# Mutating a minibinder against a clostridial shikimate kinase

The surface that this binder covered on shikimate kinase from Clostridia was mostly helical: a patch of methionine, leucine and isoleucine side chains, with charged residues around its rim and a strand along one side. The 66-residue minibinder lay against it mainly through its first and third helices.

Target sequence: MPKFIQIIGPQAVGKMTVGQELAKITGYKLLYNHMTIEMVRLIFDYDKEAFRRMNSIIRYEIFKEFSKSNEKGIIFTGCFDFENDFKEEKEETDKWMSLFDETYTIELETTLEERLRRNKTANRLEHKASKRDLEWSENDIYRSLKKHRLNSKPGEGEKVFENFYKIDNTNISAEDVAKMIKEKFDL

Starting binder: SEEERQEIVRMFALLLKKMEERGWLDTPKGRAQYEIARYVYEKYREGDIPEALKVMMEFLQIYLDQ

Co-folded model of the target and the binder:
């Protein structure tokens, strides 16, 4: 039975980079939030309801078939709202996690200042990011702060998820965070 | 469910059609992306779900914005 690992946290906290490093040292497969989003958006860019429904269906089918496979594990990265969207997001993640015997949740956090810095660096590394793309991504960070709570309060994550581990990665490299996760859960 | 599986098959048919309409076949990179998507579609239709998902995971790592 493959293991299911989710890495949660706000935008620009380093979920993708940590996920990539963890996949490298474990041999697990990585599914970013955006992987399915970009494909489904190409088809349903005009219909948000169809987009959301189809994105949910394909993610669930990927997890379902993966849970039947001989793979070691799968890593998913995404945001999780502990406040306004909690009920809906918990229901969806419960559906995924019910497919697996072993599930693990890592929450990443850092300061807003560090997230803004990391967001700018990621756009610069792409070299294709326009001024508009950077402005949009920074506005998304601020918008999310107003609408959601993407980090848990003390003790909250342990009540919501099994095998929960929260890491402040402000001064820790993605490689070292991945090593910490692997050691913590014997992955 | 079988209904959800058929929805995925239909989604890939729509994806292939959209990729043709937007000019994926006009470049070597776009053609390669199209052929991978077509392979996933065919394998999912045939019921070879393990193969379809293996290739789908690889396909999803491709940047689709041309």

All structures, and every verdict on whether a mutation helped, hurt or preserved binding, came from computation rather than measurement. Each variant was made from the best binder so far, the baseline, and compared with it.

## L53→A

Under L53→A, the interface was predicted to become stronger. In the binder's third helix, L53 had rested against target I62 and E65, whereas alanine reached only E65. A salt bridge from binder R22 to target D45 also disappeared. Lost contacts hardly explain a gain, but the smaller side chain may have let the helix settle more comfortably. A53 was carried forward.

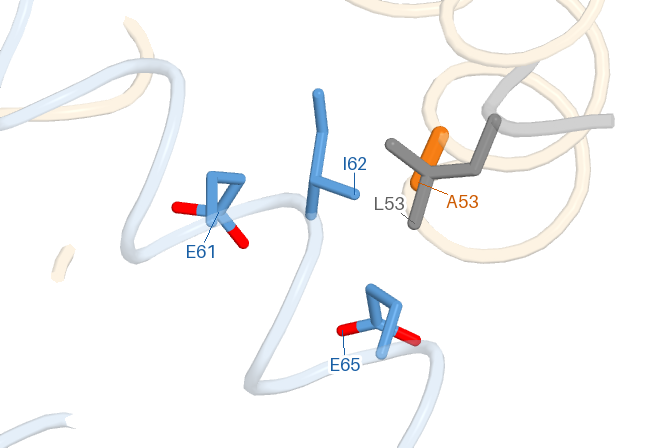
L53→A beside target E61, I62 and E65, with the old side chain in gray, the new one in orange and target residues in blue. Each close-up shows one of several predicted models, with close polar atoms joined by dashes; the text counts only contacts that most of the models share.

## R22→F

If R22→F were made, the prediction ran, binding would be compromised. Arginine in the first helix had only grazed target L42, and phenylalanine packed against it. That looked like a sensible hydrophobic pairing, so the contacts left the decline unexplained. R22 stayed.

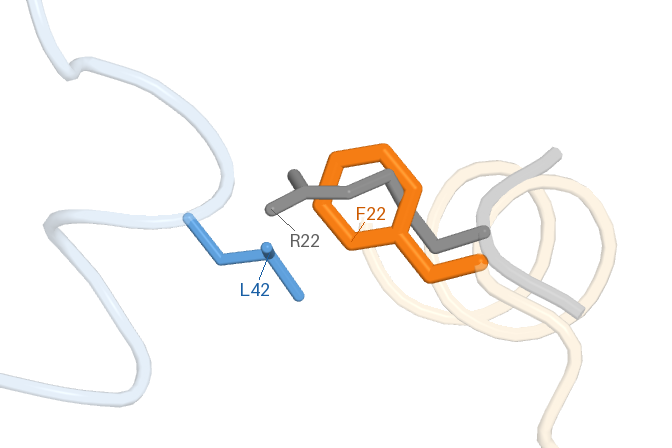
R22→F next to target L42.

## K18→R + P50→D

With K18→R + P50→D in place, modelled binding was weaker than the baseline's. Binder K18 had lain against target L42, while arginine only brushed L42 and I43. In the third helix, D50 formed a salt bridge with target K68 but also pressed its negative charge against target E65, which proline had scarcely touched. Binder I49 lost its contact with E65 too. Either looser packing or repulsion could have been responsible, and neither mutation was kept.

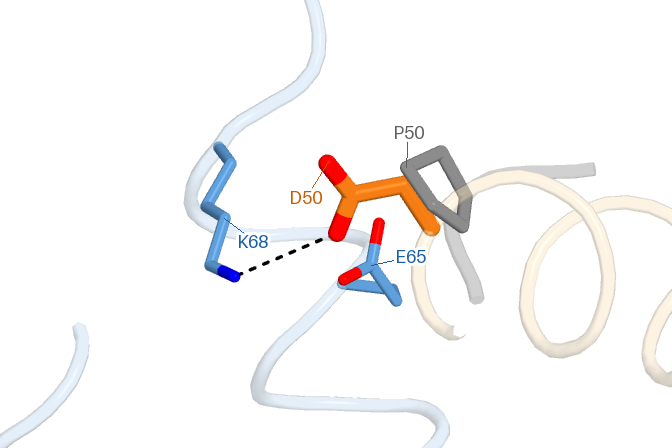
P50→D with target E65 and K68.

## I8→L + M57→Y

When I8→L + M57→Y was assessed, the binder was predicted to outperform the baseline. L8 touched target I57 and E61, just as isoleucine had. Binder M57 had met only target L31, but tyrosine spread across the strand at K29, L30 and L31, reached I62, and hydrogen-bonded to the L30 backbone. Binder E7, L14 and L64 also picked up contacts with target I57, F44 and M35, respectively.

A ring tipped with a hydroxyl suits a site offering both greasy side chains and an accessible backbone. That made tyrosine the likelier contributor, although the pair was not separated. Both mutations entered the baseline.

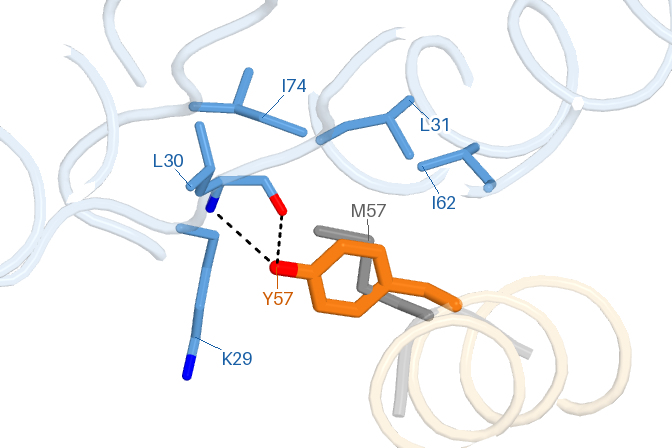
M57→Y among target K29, L30, L31, I62 and I74.

## F59→W

F59→W came out as probably a much worse binder. Either ring packed from the third helix against target M39, but the first helix's contacts shifted. Binder E4, M11 and L15 lost target I57, I43 and M39, respectively, while binder K18, R22 and W24 gained contacts around target L42 and I43. The bulkier indole may have disturbed the seating of the helices. F59 was retained.

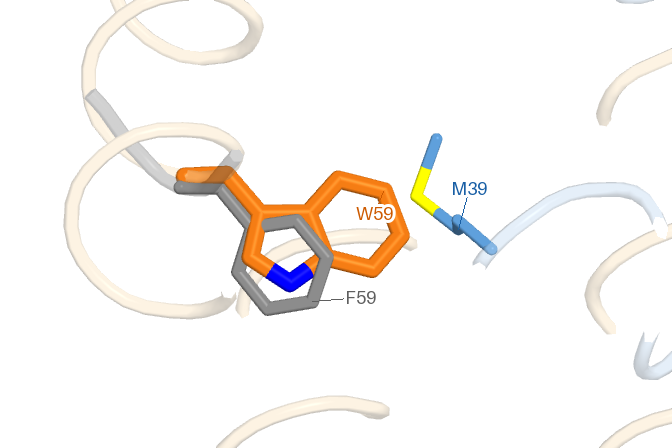
F59→W against target M39.

## E7→D + F59→Y

Under E7→D + F59→Y, the computed interface became far weaker. The shorter acid in the first helix kept the salt bridge to target R53, but exchanged packing on target R53 and I57 for M54. Y59 still met target M39, and binder Y57 lost target I62. An added hydroxyl may have been unwelcome in a hydrophobic spot, though the shortened acid could also have mattered. Both were dropped.

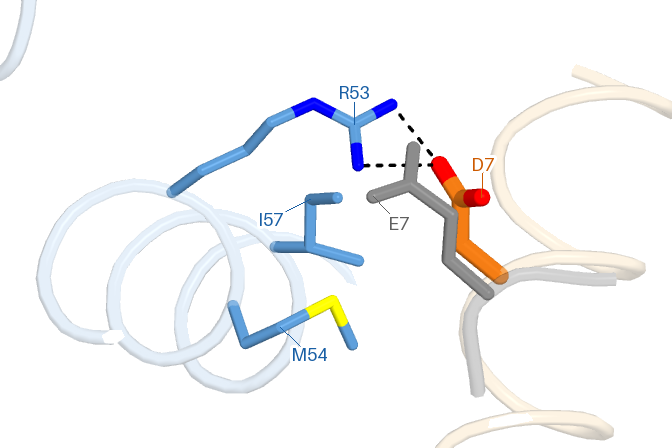
E7→D near target R53, M54 and I57.

## L15→A + L64→V

Were L15→A + L64→V introduced, binding would be expected to suffer badly. Binder L15 had spanned target M39 and I43 from the first helix, and alanine reached only I43. In the binder's terminal loop, valine kept leucine's contacts with target Y32, M35 and E38. This pointed to lost hydrophobic packing at position 15, without isolating it. The baseline stood.

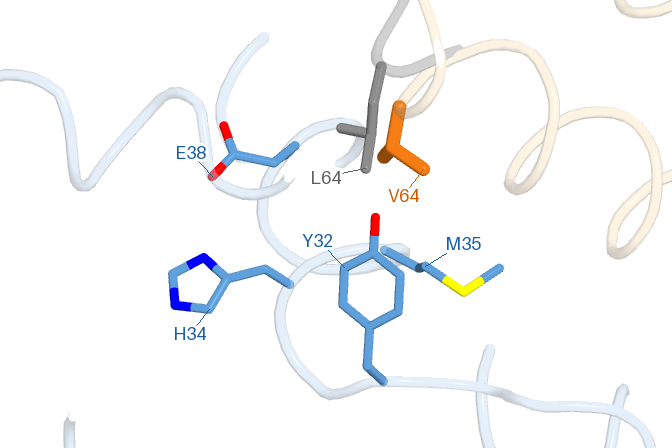
L64→V with target Y32, H34, M35 and E38.

## K54→R

With K54→R in place, predicted binding was about the same as the baseline's. Neither side chain made a lasting contact with the target from this third-helix position, and the positive charge was conserved, so there was little for the interface to register. K54 remained.

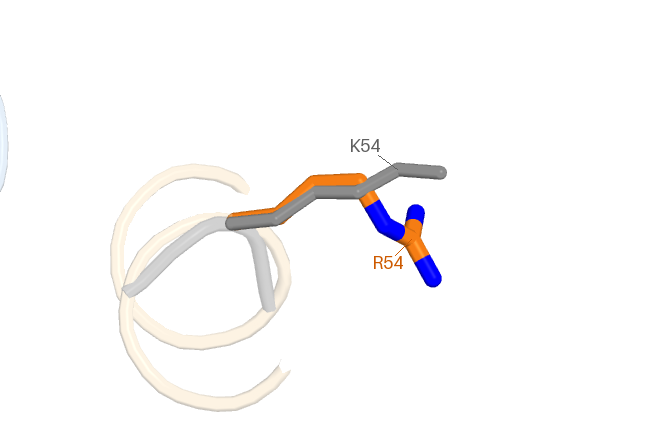
K54→R, with no target residue close enough to be drawn.

## A53→K

On assessment, A53→K was predicted to fall far short of the baseline. Alanine had sat against target E65, and one might have expected lysine to pair with that acid. Instead, the binder could no longer be placed with confidence, leaving no new contacts to interpret. Since leucine had also fared worse than alanine here, lack of room was a plausible cause. The mutation was discarded.

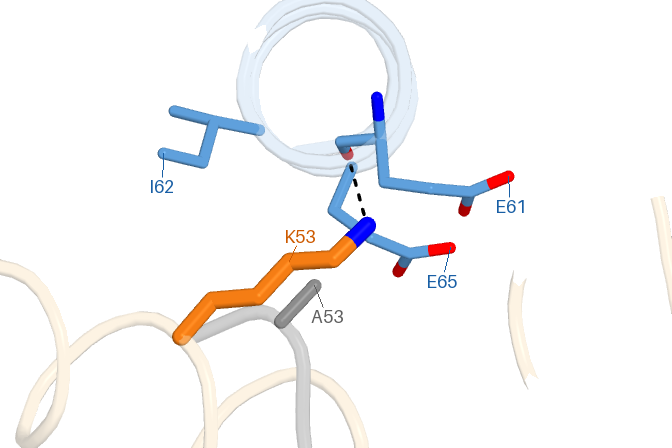
A53→K beside target E61, I62 and E65.

## I49→L + A53→E

The verdict on I49→L + A53→E was a probably much poorer binder. Binder I49 had only skimmed target E61, and A53 had touched target E65; the variant had no reliable bound arrangement. Glutamate would have brought both bulk and a like charge toward E65, which made it the stronger suspect, though L49 could not be cleared. Neither was adopted.

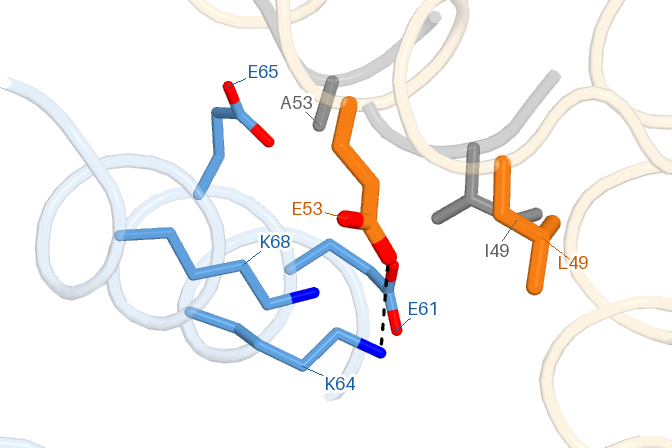
I49→L + A53→E with target E61, K64, E65 and K68.

## L8→H

Under L8→H, the interface was predicted to weaken sharply. Histidine kept leucine's neighbours, target I57 and E61, while binder E7 lost its packing on I57. So small a change in contacts did not account for the size of the drop. Perhaps a flat, polar ring was a poor substitute for an aliphatic chain against isoleucine. L8 stayed.

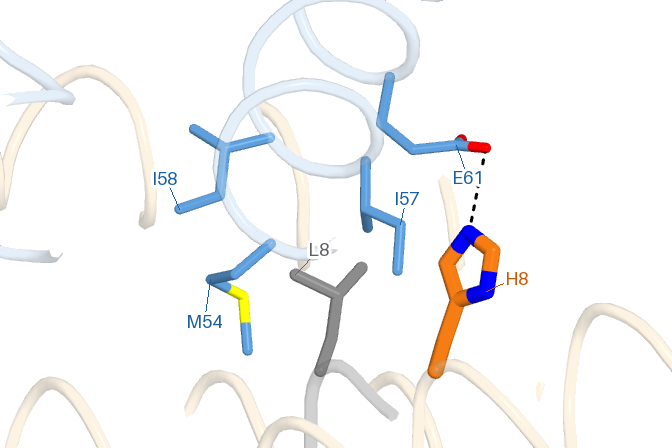
L8→H among target M54, I57, I58 and E61.

## A53→Y + Y57→W

If A53→Y + Y57→W were made, modelled binding would be severely compromised. Y53 reached target I62 as well as E65, much as the original leucine had. W57 held on to target K29, L31 and I62 and added I74, but lost L30 and its backbone hydrogen bond. Between the mutations, binder M56 came away from target I58 and I62. Crowding along the third helix and the missing hydrogen bond were both credible causes, and the pair was rejected.

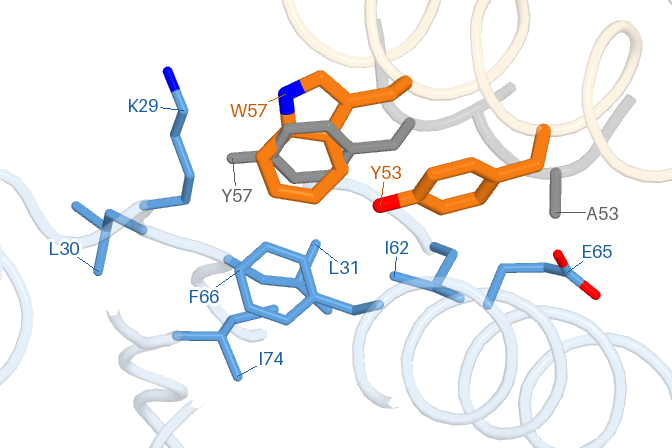
A53→Y + Y57→W with target K29, L30, L31, I62, E65, F66 and I74.

## L15→Q + K54→E

With L15→Q + K54→E in place, computed binding was far weaker than the baseline's, and the binder found no trustworthy position on the target. Binder L15 had packed against target M39 and I43, whereas K54 had no steady partner. Putting an amide into that hydrophobic contact seemed the likelier problem, although the charge reversal could have contributed. The baseline was unchanged.

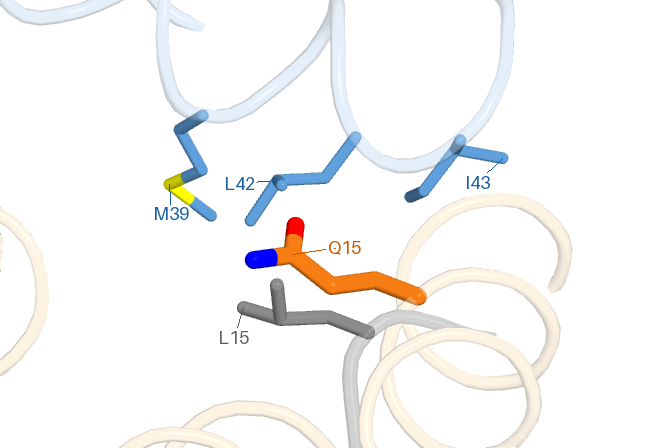
L15→Q facing target M39, L42 and I43.

## Y57→A

Assessed on its own, Y57→A was predicted to underperform the baseline by a wide margin. The mutation removed the ring that had covered target K29, L30, L31 and I62, along with the hydroxyl available to bond to the L30 backbone. No dependable complex emerged, suggesting that tyrosine served as an anchor. Y57 was kept.

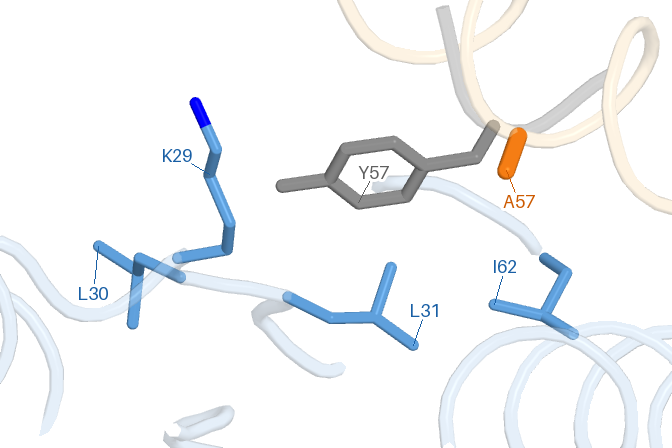
Y57→A beside target K29, L30, L31 and I62.

## L60→I

L60→I registered as probably a worse binder. From the third helix, leucine had contacted target M35, T36 and M39, and isoleucine lost T36. Other contacts were reshuffled, with binder Y63 leaving target M39 and binder L64 gaining it. The two side chains have the same volume, so branching nearer the backbone presumably fitted less well. L60 remained.

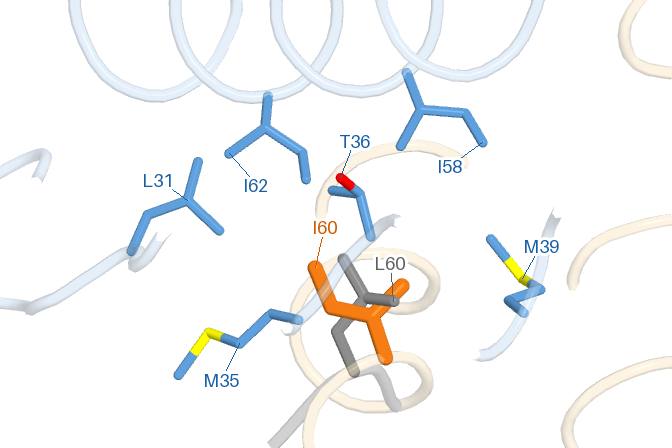
L60→I among target residues including M35, T36 and M39.

## L64→Q

Under L64→Q, the modelled interface became stronger. Leucine in the terminal loop had touched target Y32, M35 and E38, whereas glutamine made no persistent contact. Elsewhere, binder W24 gained packing on target L42. The contacts offered no clear explanation, though a polar residue content in solvent may have freed the rest of the binder to sit better. Q64 joined the baseline.

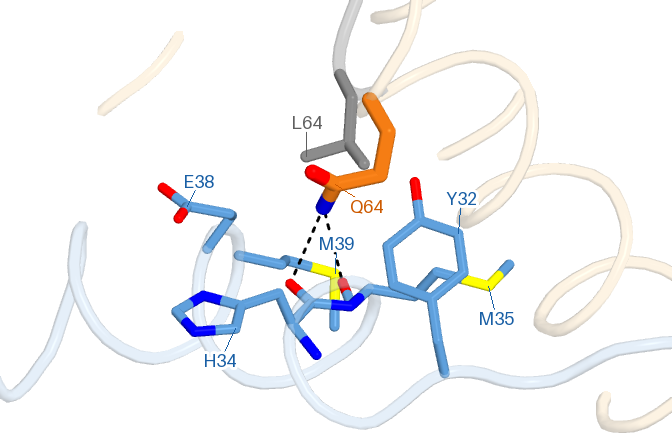
L64→Q near target Y32, H34, M35, E38 and M39.

## M11→F

If M11→F were made, binding would be expected to improve. In the first helix, M11 had contacted target I43, M54 and I58. Phenylalanine kept these and added M39, V40 and F44. Binder L14 gave up target F44, while binder L15 and K18 gained target L42 and I43, respectively. The broad, rigid ring appeared to fill the hydrophobic space between the target's helices more completely, and F11 was carried forward.

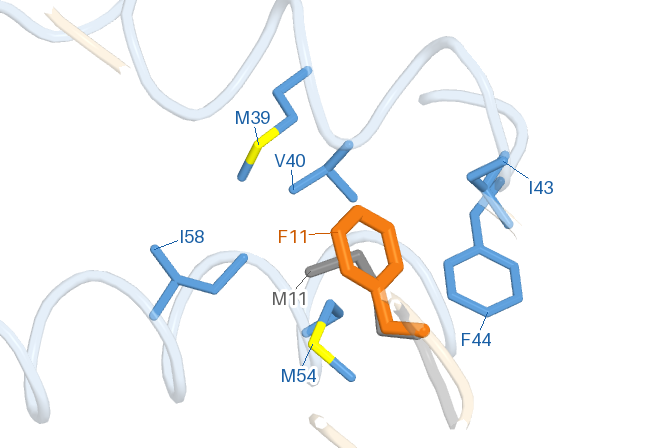
M11→F surrounded by target M39, V40, I43, F44, M54 and I58.

## I8→L + M11→F + L53→A + M57→Y + L64→Q

The best design combined these mutations. It was predicted to bind far better than the starting binder, with a confidently modelled interface.

Final binder: SEEERQELVRFFALLLKKMEERGWLDTPKGRAQYEIARYVYEKYREGDIPEAAKVMYEFLQIYQDQ

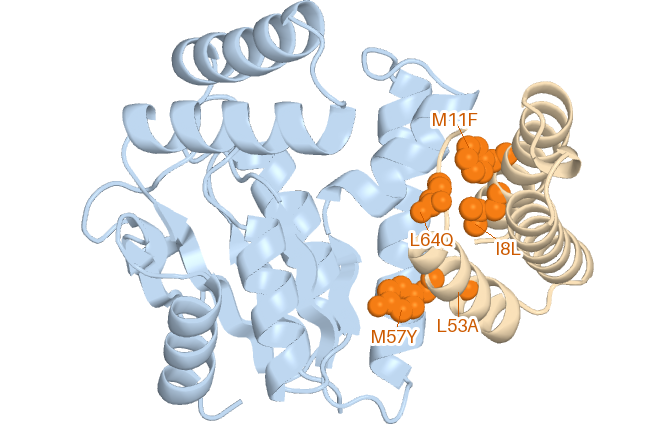
The whole final complex, with the target in pale blue, the binder in pale orange and the side chains that differ from the start as orange spheres.

Against this target, the predictions favored an aromatic anchor on each contacting helix: F11 in the hydrophobic patch around target M39, I43 and I58, and Y57 along the strand, hydrogen-bonded to the backbone of target L30. Around them, they favored hydrophobic side chains of particular shapes, with leucine at binder positions 8 and 60 and phenylalanine at 59. Leucine at 15 and glutamate at 7, the latter paired with target R53, also looked worth keeping, though that evidence came only from double mutants.

At the margins, the predictions favored a small residue at binder position 53, opposite target E65, and polar glutamine over leucine at 64. They argued against bulky or charged residues at 53, histidine at 8, a larger ring at 59, β-branching at 60 and truncation of Y57. Extra contacts at the rim were no guarantee of better predicted binding, which seemed to depend more on how well the hydrophobic centre fitted.